Designing a minibinder against a Roadblock/LAMTOR2 domain protein

The target is a Roadblock/LAMTOR2 domain-containing protein from Gammaproteobacteria, possibly a single domain of the full protein.

Target sequence: MSAIEIEQQLEQLCNVSEDLLLCMVVSSDGLVIAHHGSVSEPDLFGAYFFELKVVCEKIIAELDCDGVSEIFIRSRNGAVTLFPINGKGYLACLSSARINAGKVQMLAWKYVNKISGLL

Starting binder, 93 residues: GYTKEEGVEKLVEYVEEYGGDFGDRLREVIELVIDVLFDDYENPTQEDIEEIAKIAANLLDDPDEPYEDKTEEEVYEIIKTAIEEVLEENANQ

Predicted structure:
């Protein structure tokens, strides 16, 4: 288990921009493997992200699609994005509205690939 | 290698050469692509280039000014090819 190495990758991701407020890797079963950023109850967010993933996977399966490629929730002040890590878990990013969502997608691709090798 | 400004100019040039006018958003999207590729990717793989090109093609899809003469797949191929050219030239500088 490379939780320390995964946290180092999350720190690097969050350091790209001050607008990346929290980055977290959650297992397929909803357990928080690592996180970086200020959060008082990381296990609660892990559980929320797991529930969200399960619902989204059910919706996509009903449409006969080839799985969830990403989940994006936009609000006026920020966004949450979930990216699957090859069946091993999910990378979750909480960002402010100031960072471009496309930039988050491009950066997440890099870090999903790095983290996949650590899981 | 290229500065970011040089990279942006070359990528815009290739995208317009291959696909013509993409509207007002082209430069904005290209600046994002170059910013990420030059600052945050050390040695992008072919798979990395393909994913970045897919994201860029989606960002260029403006609901107010949709592509009239190109499919999303055609736009993706244009951007992917242009990125490959710029990265090859950047590595040879």

The site is mostly helical. It offers the hydrophobic side chains of target Val16, Met106, Leu107 and Trp109, alongside Gly102, polar Asn100 and Gln105, and charged Lys103 and Lys110. The binder meets it with helices 2 and 3 and the loop between them.

All structures, and every rise or fall in binding, come from computation and have not been checked by experiment. Each variant is built from and compared with the current lead, initially the starting binder, and its edits are carried forward only if it takes that place.

1. Problem: What do E47W and I55V, both in binder helix 3, do to binding? Solution: They give a large predicted loss. Glu47 originally rests against target Trp109, and Ile55 against target Gln105 and Met106. The variant cannot be placed reliably, so its contacts offer no explanation.

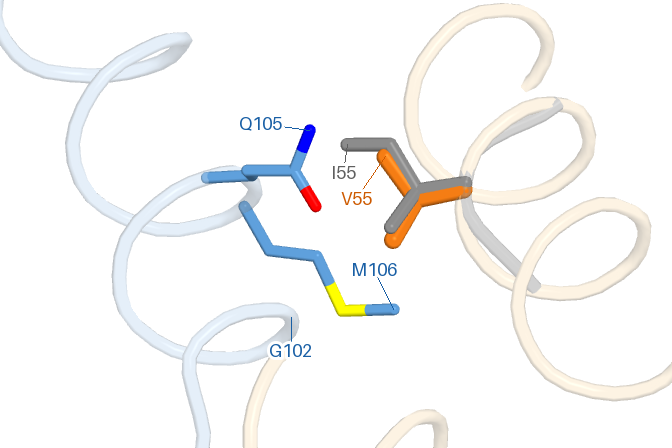
I55V is overlaid on the earlier pose near target Gly102, Gln105 and Met106, with the old side chain gray, the new one orange and target residues blue. Throughout, dashed lines are the polar contacts of just the one model drawn; the description keeps to bonds found in a majority of the models.

2. Problem: How do E51V and A56W in helix 3 fare? Solution: The pair is predicted to be strongly deleterious. In the lead, Glu51 lies against target Trp109 and Ala56 just grazes target Met106. No dependable pose emerges; tryptophan may be too bulky for the alanine's space.

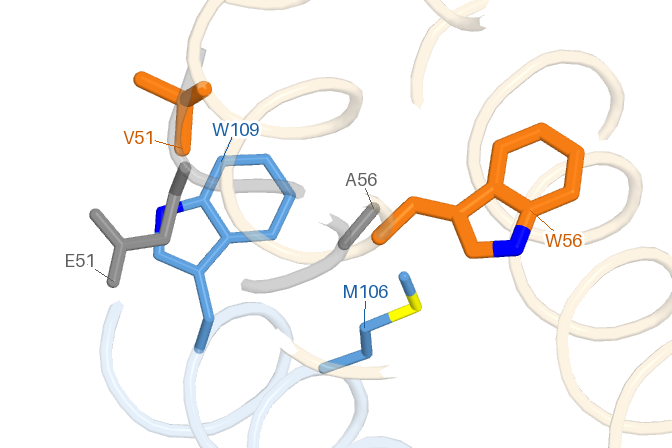
A56W and E51V are shown with target Met106 and Trp109.

3. Problem: What follows from L32I in helix 2 and E72R in helix 4? Solution: A predicted gain makes this variant the current lead. Leu32 touches target Asn100, whereas Ile32 also reaches Lys103 and Met106, and binder Ile55 picks up target Gly102. Position 72 has no stable contact before or after. Isoleucine's branching may fit this patch better, although the edits are not tested separately.

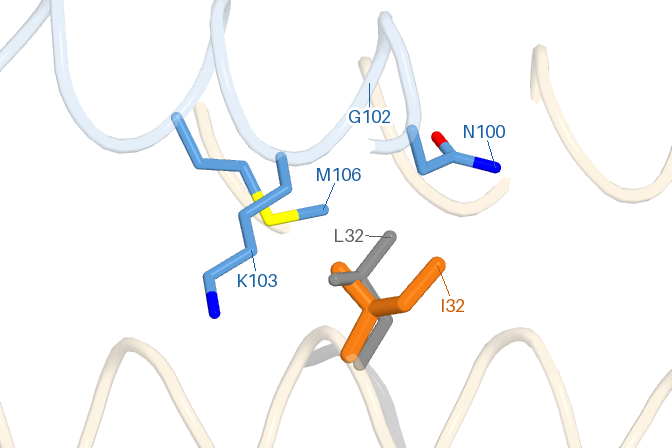
L32I is shown with target Asn100, Gly102, Lys103 and Met106.

4. Problem: What happens with D40W in helix 2 and I55H in helix 3? Solution: The predicted loss is large. In the lead, Asp40 touches target Leu107 and hydrogen-bonds through its backbone to Lys110, while Ile55 covers target Gly102, Gln105 and Met106. The new pose is uncertain, but tryptophan's bulk or histidine's polarity could disturb that packing.

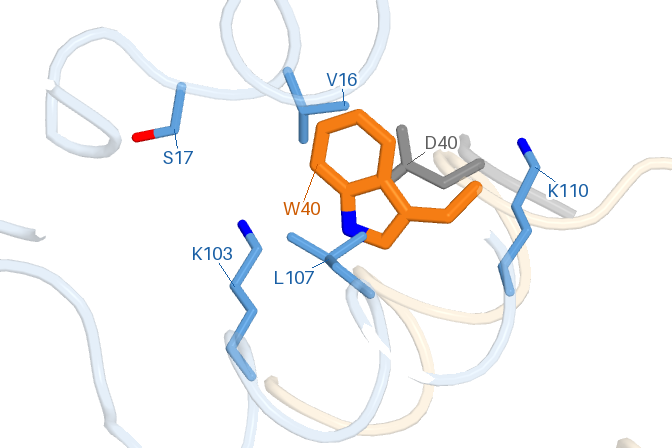
D40W is overlaid on the earlier pose near target Val16, Leu107 and Lys110.

5. Problem: How does binding respond to V36L in helix 2 and I52V in helix 3? Solution: It suffers a large predicted loss, with no trustworthy pose. Binder Val36 and Ile52 both press on target Met106, and Val36 also meets Lys103 and Leu107. Both replacements remain hydrophobic, which suggests that shape matters here.

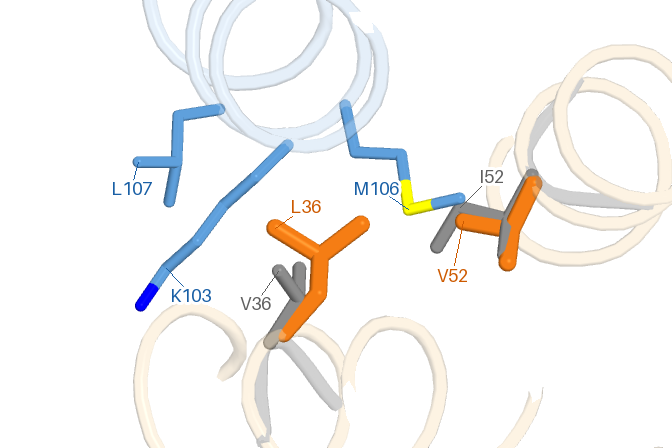
V36L and I52V are overlaid on the earlier pose beside target Lys103, Met106 and Leu107.

6. Problem: What is the effect of I32V and V33A in helix 2? Solution: They are predicted to be strongly deleterious. Val32 keeps the partners of Ile32, and Ala33 contacts target Met106, which Val33 only brushes. However, the binder shifts, separating its Val36 from target Lys103 and its Ile55 from target Gly102. Smaller side chains may let the helix settle less favorably.

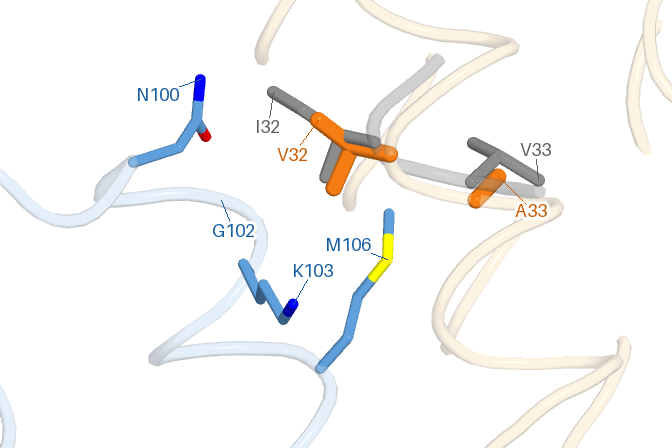
I32V and V33A appear with target Asn100, Gly102, Lys103 and Met106.

7. Problem: What comes of D35E in helix 2 and D48I in helix 3? Solution: A large loss is predicted. In the lead, Asp35 forms a salt bridge with target Lys103, and Asp48 a hydrogen bond with target Trp109. An isoleucine side chain cannot make that bond, a possible cause, though the variant's placement is unresolved.

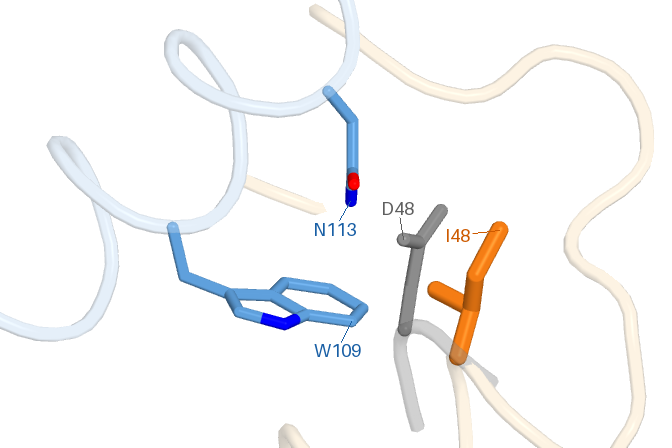
D48I is shown with target Trp109 and Asn113.

8. Problem: How do V36Y in helix 2 and D48G in helix 3 perform? Solution: They bring a large predicted loss and no credible pose. Tyrosine may crowd the space Val36 fills among target Lys103, Met106 and Leu107. Glycine removes the side chain bonded to target Trp109 and tends to destabilize helices.

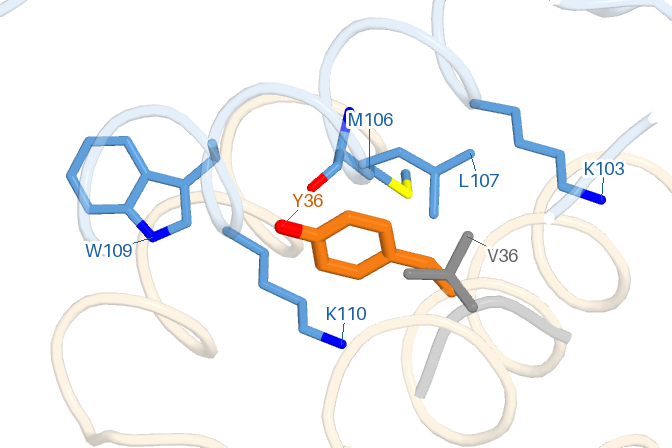
V36Y is overlaid on the earlier pose near target Lys103, Met106 and Leu107.

9. Problem: What do E47N and D48N in helix 3 do? Solution: Together they are predicted to be highly deleterious. In the lead, Glu47 only skims target Trp109, while Asp48 hydrogen-bonds to it. Neutral asparagine may accept that bond less well, but there is no reliable pose to confirm this.

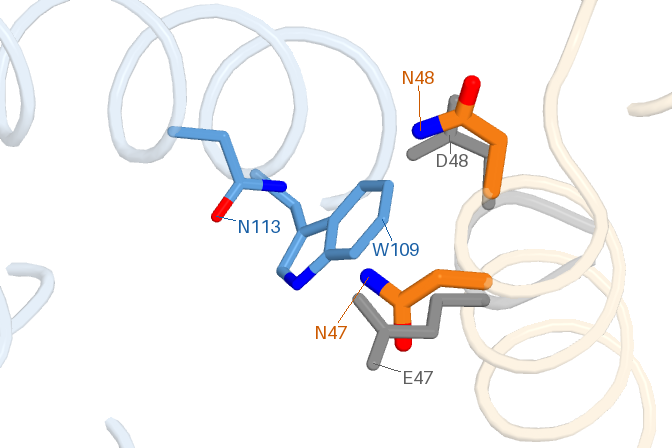
D48N and E47N appear with target Trp109 and Asn113.

10. Problem: What results from E47D and L59A in helix 3? Solution: The result is a large predicted loss. Position 47 gives up its faint touch on target Trp109, while Ala59 keeps target Gly102 and adds Met106 as the binder slides. Binder Asp35 switches its salt bridge from target Lys103 to Lys110, Ile32 trades target Asn100 for Leu107, and Val36 trades target Lys103 for Trp109. Leucine's bulk may help hold the original alignment.

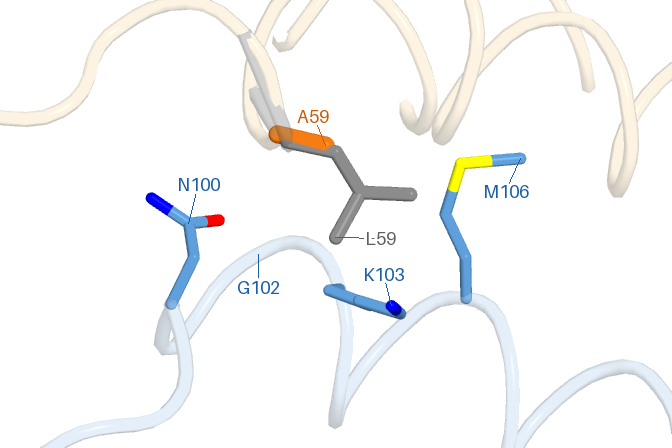
L59A is shown near target Asn100, Gly102, Lys103 and Met106, with the old binder overlaid on the new pose.

11. Problem: How do I32K and D40N in helix 2 affect binding? Solution: They cause a large predicted loss. The binder docks differently: position 32 leaves target Asn100, Lys103 and Met106 for Trp109, and position 40 leaves target Leu107 and Lys110 to graze Asn100 and Gly102. A positive charge beside target Lys103 may disfavor the original arrangement.

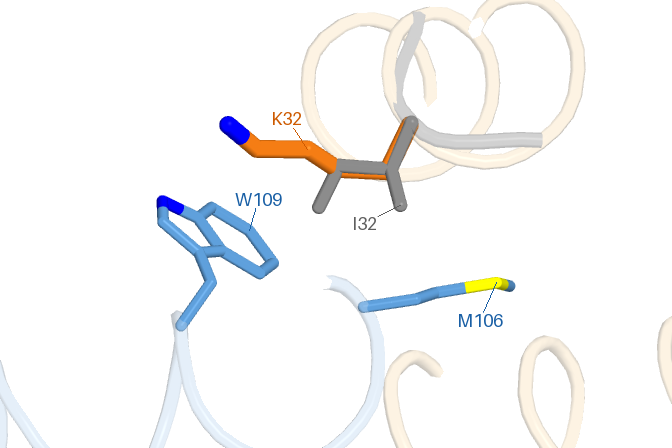
I32K is shown near target Met106 and Trp109, with the old binder overlaid on the new pose.

12. Problem: What happens with F22Y in a loop and E51F in helix 3? Solution: The pair is predicted to be beneficial, and the variant becomes the current lead. Phe51 keeps the contact Glu51 makes with target Trp109 and adds Gln105, while position 22 has no lasting contact either way. An aromatic ring plausibly suits the broad tryptophan surface, though neither edit is isolated.

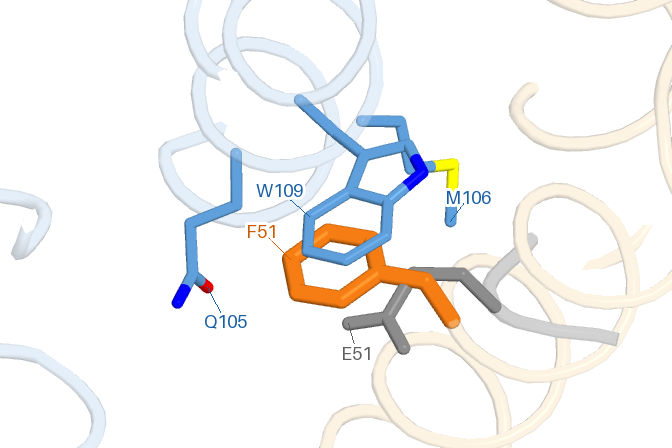
E51F appears with target Gln105, Met106 and Trp109.

13. Problem: What is the effect of D40N in helix 2 and D48E in helix 3? Solution: There is a predicted loss. Asn40 preserves the contacts of Asp40 with target Leu107 and Lys110. The longer Glu48 hydrogen-bonds to target Asn113 instead of Trp109, possibly a poorer exchange.

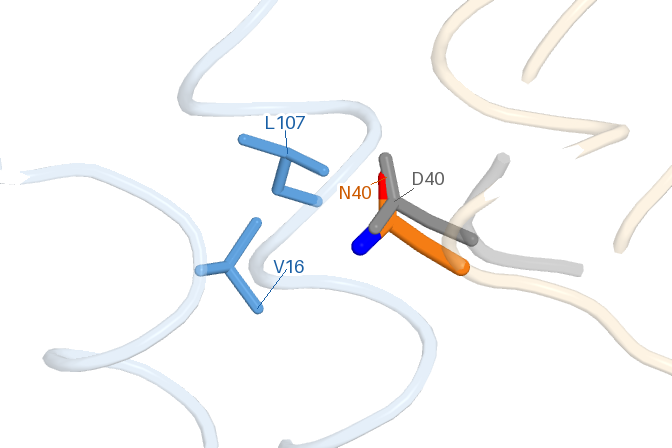
D40N is shown with target Val16 and Leu107.

14. Problem: How do V33L in helix 2 and Y41D in the following loop fare? Solution: They are predicted to be strongly deleterious. Position 33 stays on target Met106. Tyr41 lies against target Lys110 and hydrogen-bonds to the backbone of Met106 and Lys110, but Asp41 holds nothing steadily. Binder Asp40 also loses its contacts, and a new salt bridge from binder Asp39 to target Lys110 apparently cannot compensate.

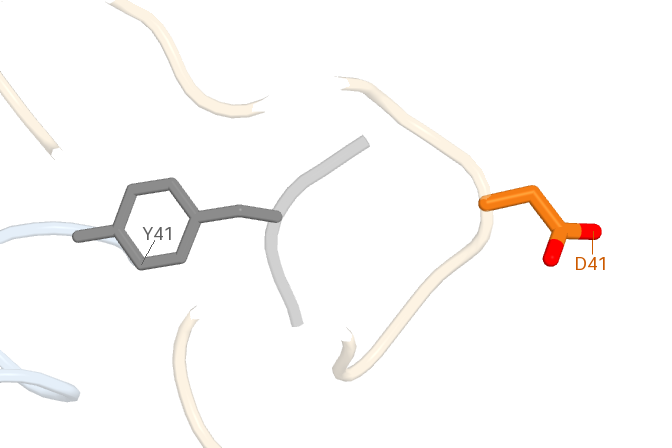
Y41D is shown with the old binder overlaid on the new pose and no target residue near enough to draw.

15. Problem: What follows from Y41E in that loop and E47F in helix 3? Solution: A large predicted loss follows. Phe47, like Glu47, hardly reaches target Trp109. Glu41 loses the tyrosine's contacts, and binder Asp40 swaps its packing and backbone bond for a salt bridge with target Lys110. Both acidic replacements at 41 suggest that the ring and its hydrogen-bond-donating hydroxyl anchor the loop.

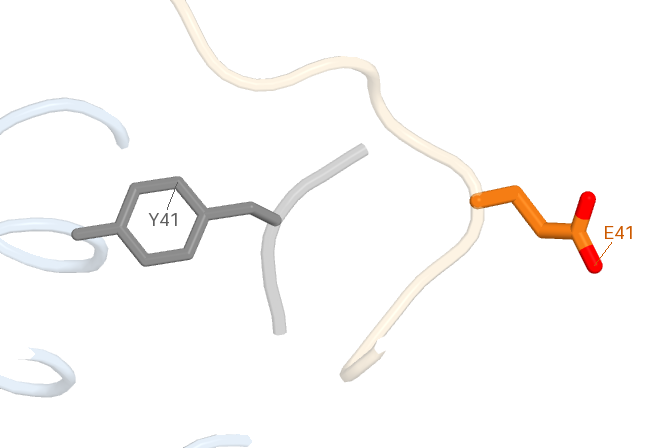
Y41E is shown with the old binder overlaid on the new pose and no target residue within drawing range.

16. Problem: What comes of K4I in helix 1 and D40V in helix 2? Solution: They yield a predicted gain, and the variant becomes the current lead. Val40 retains the contact with target Leu107 and the backbone bond to Lys110, and adds packing against target Val16 and Lys110. Position 4 has no stable contact in either form. A compact hydrophobic side chain seems to suit this patch, although K4I may contribute.

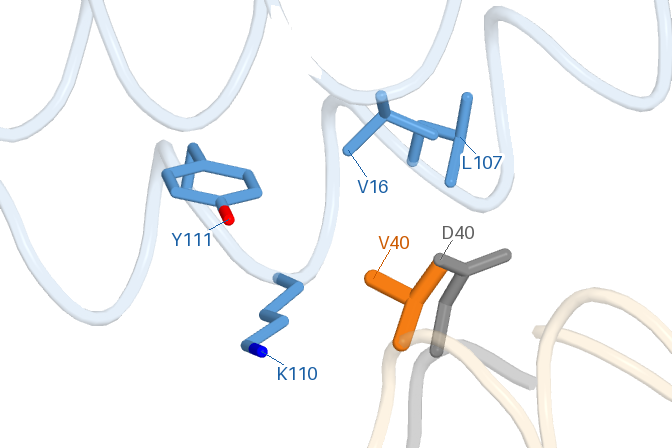
D40V appears with target Val16, Leu107, Lys110 and Tyr111.

The best design overall is variant 16, carrying K4I, F22Y, L32I, D40V, E51F and E72R. It shows a large predicted gain over the start, and its interface is modelled with confidence.

Final sequence: GYTIEEGVEKLVEYVEEYGGDYGDRLREVIEIVIDVLFDVYENPTQEDIEFIAKIAANLLDDPDEPYEDKTREEVYEIIKTAIEEVLEENANQ

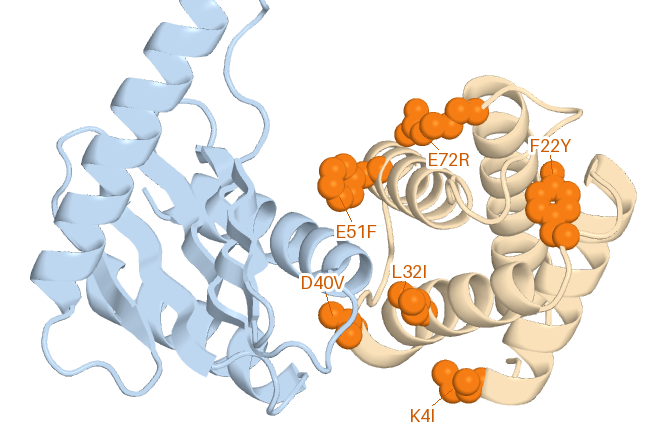
The whole final complex shows the target in pale blue, the binder in pale orange and side chains that differ from the start as orange spheres.

The predictions favor a closely fitted hydrophobic face around target Met106, built from binder Ile32, Val36, Ile52 and Ile55, with Leu59 over target Gly102. They also favor a compact nonpolar residue at binder position 40, beside target Val16 and Leu107, and an aromatic ring at 51 against target Trp109. The preferred polar anchors are binder Tyr41, bonded to the target backbone, and Asp48, bonded to target Trp109.

Because the edits come in pairs, advice on single positions remains an inference. With that caution, the predictions favor keeping bulk at binder positions 32, 52, 55 and 59, and avoiding a positive charge at 32, larger residues at 36, acids at 41 and any of the tested replacements for Asp48.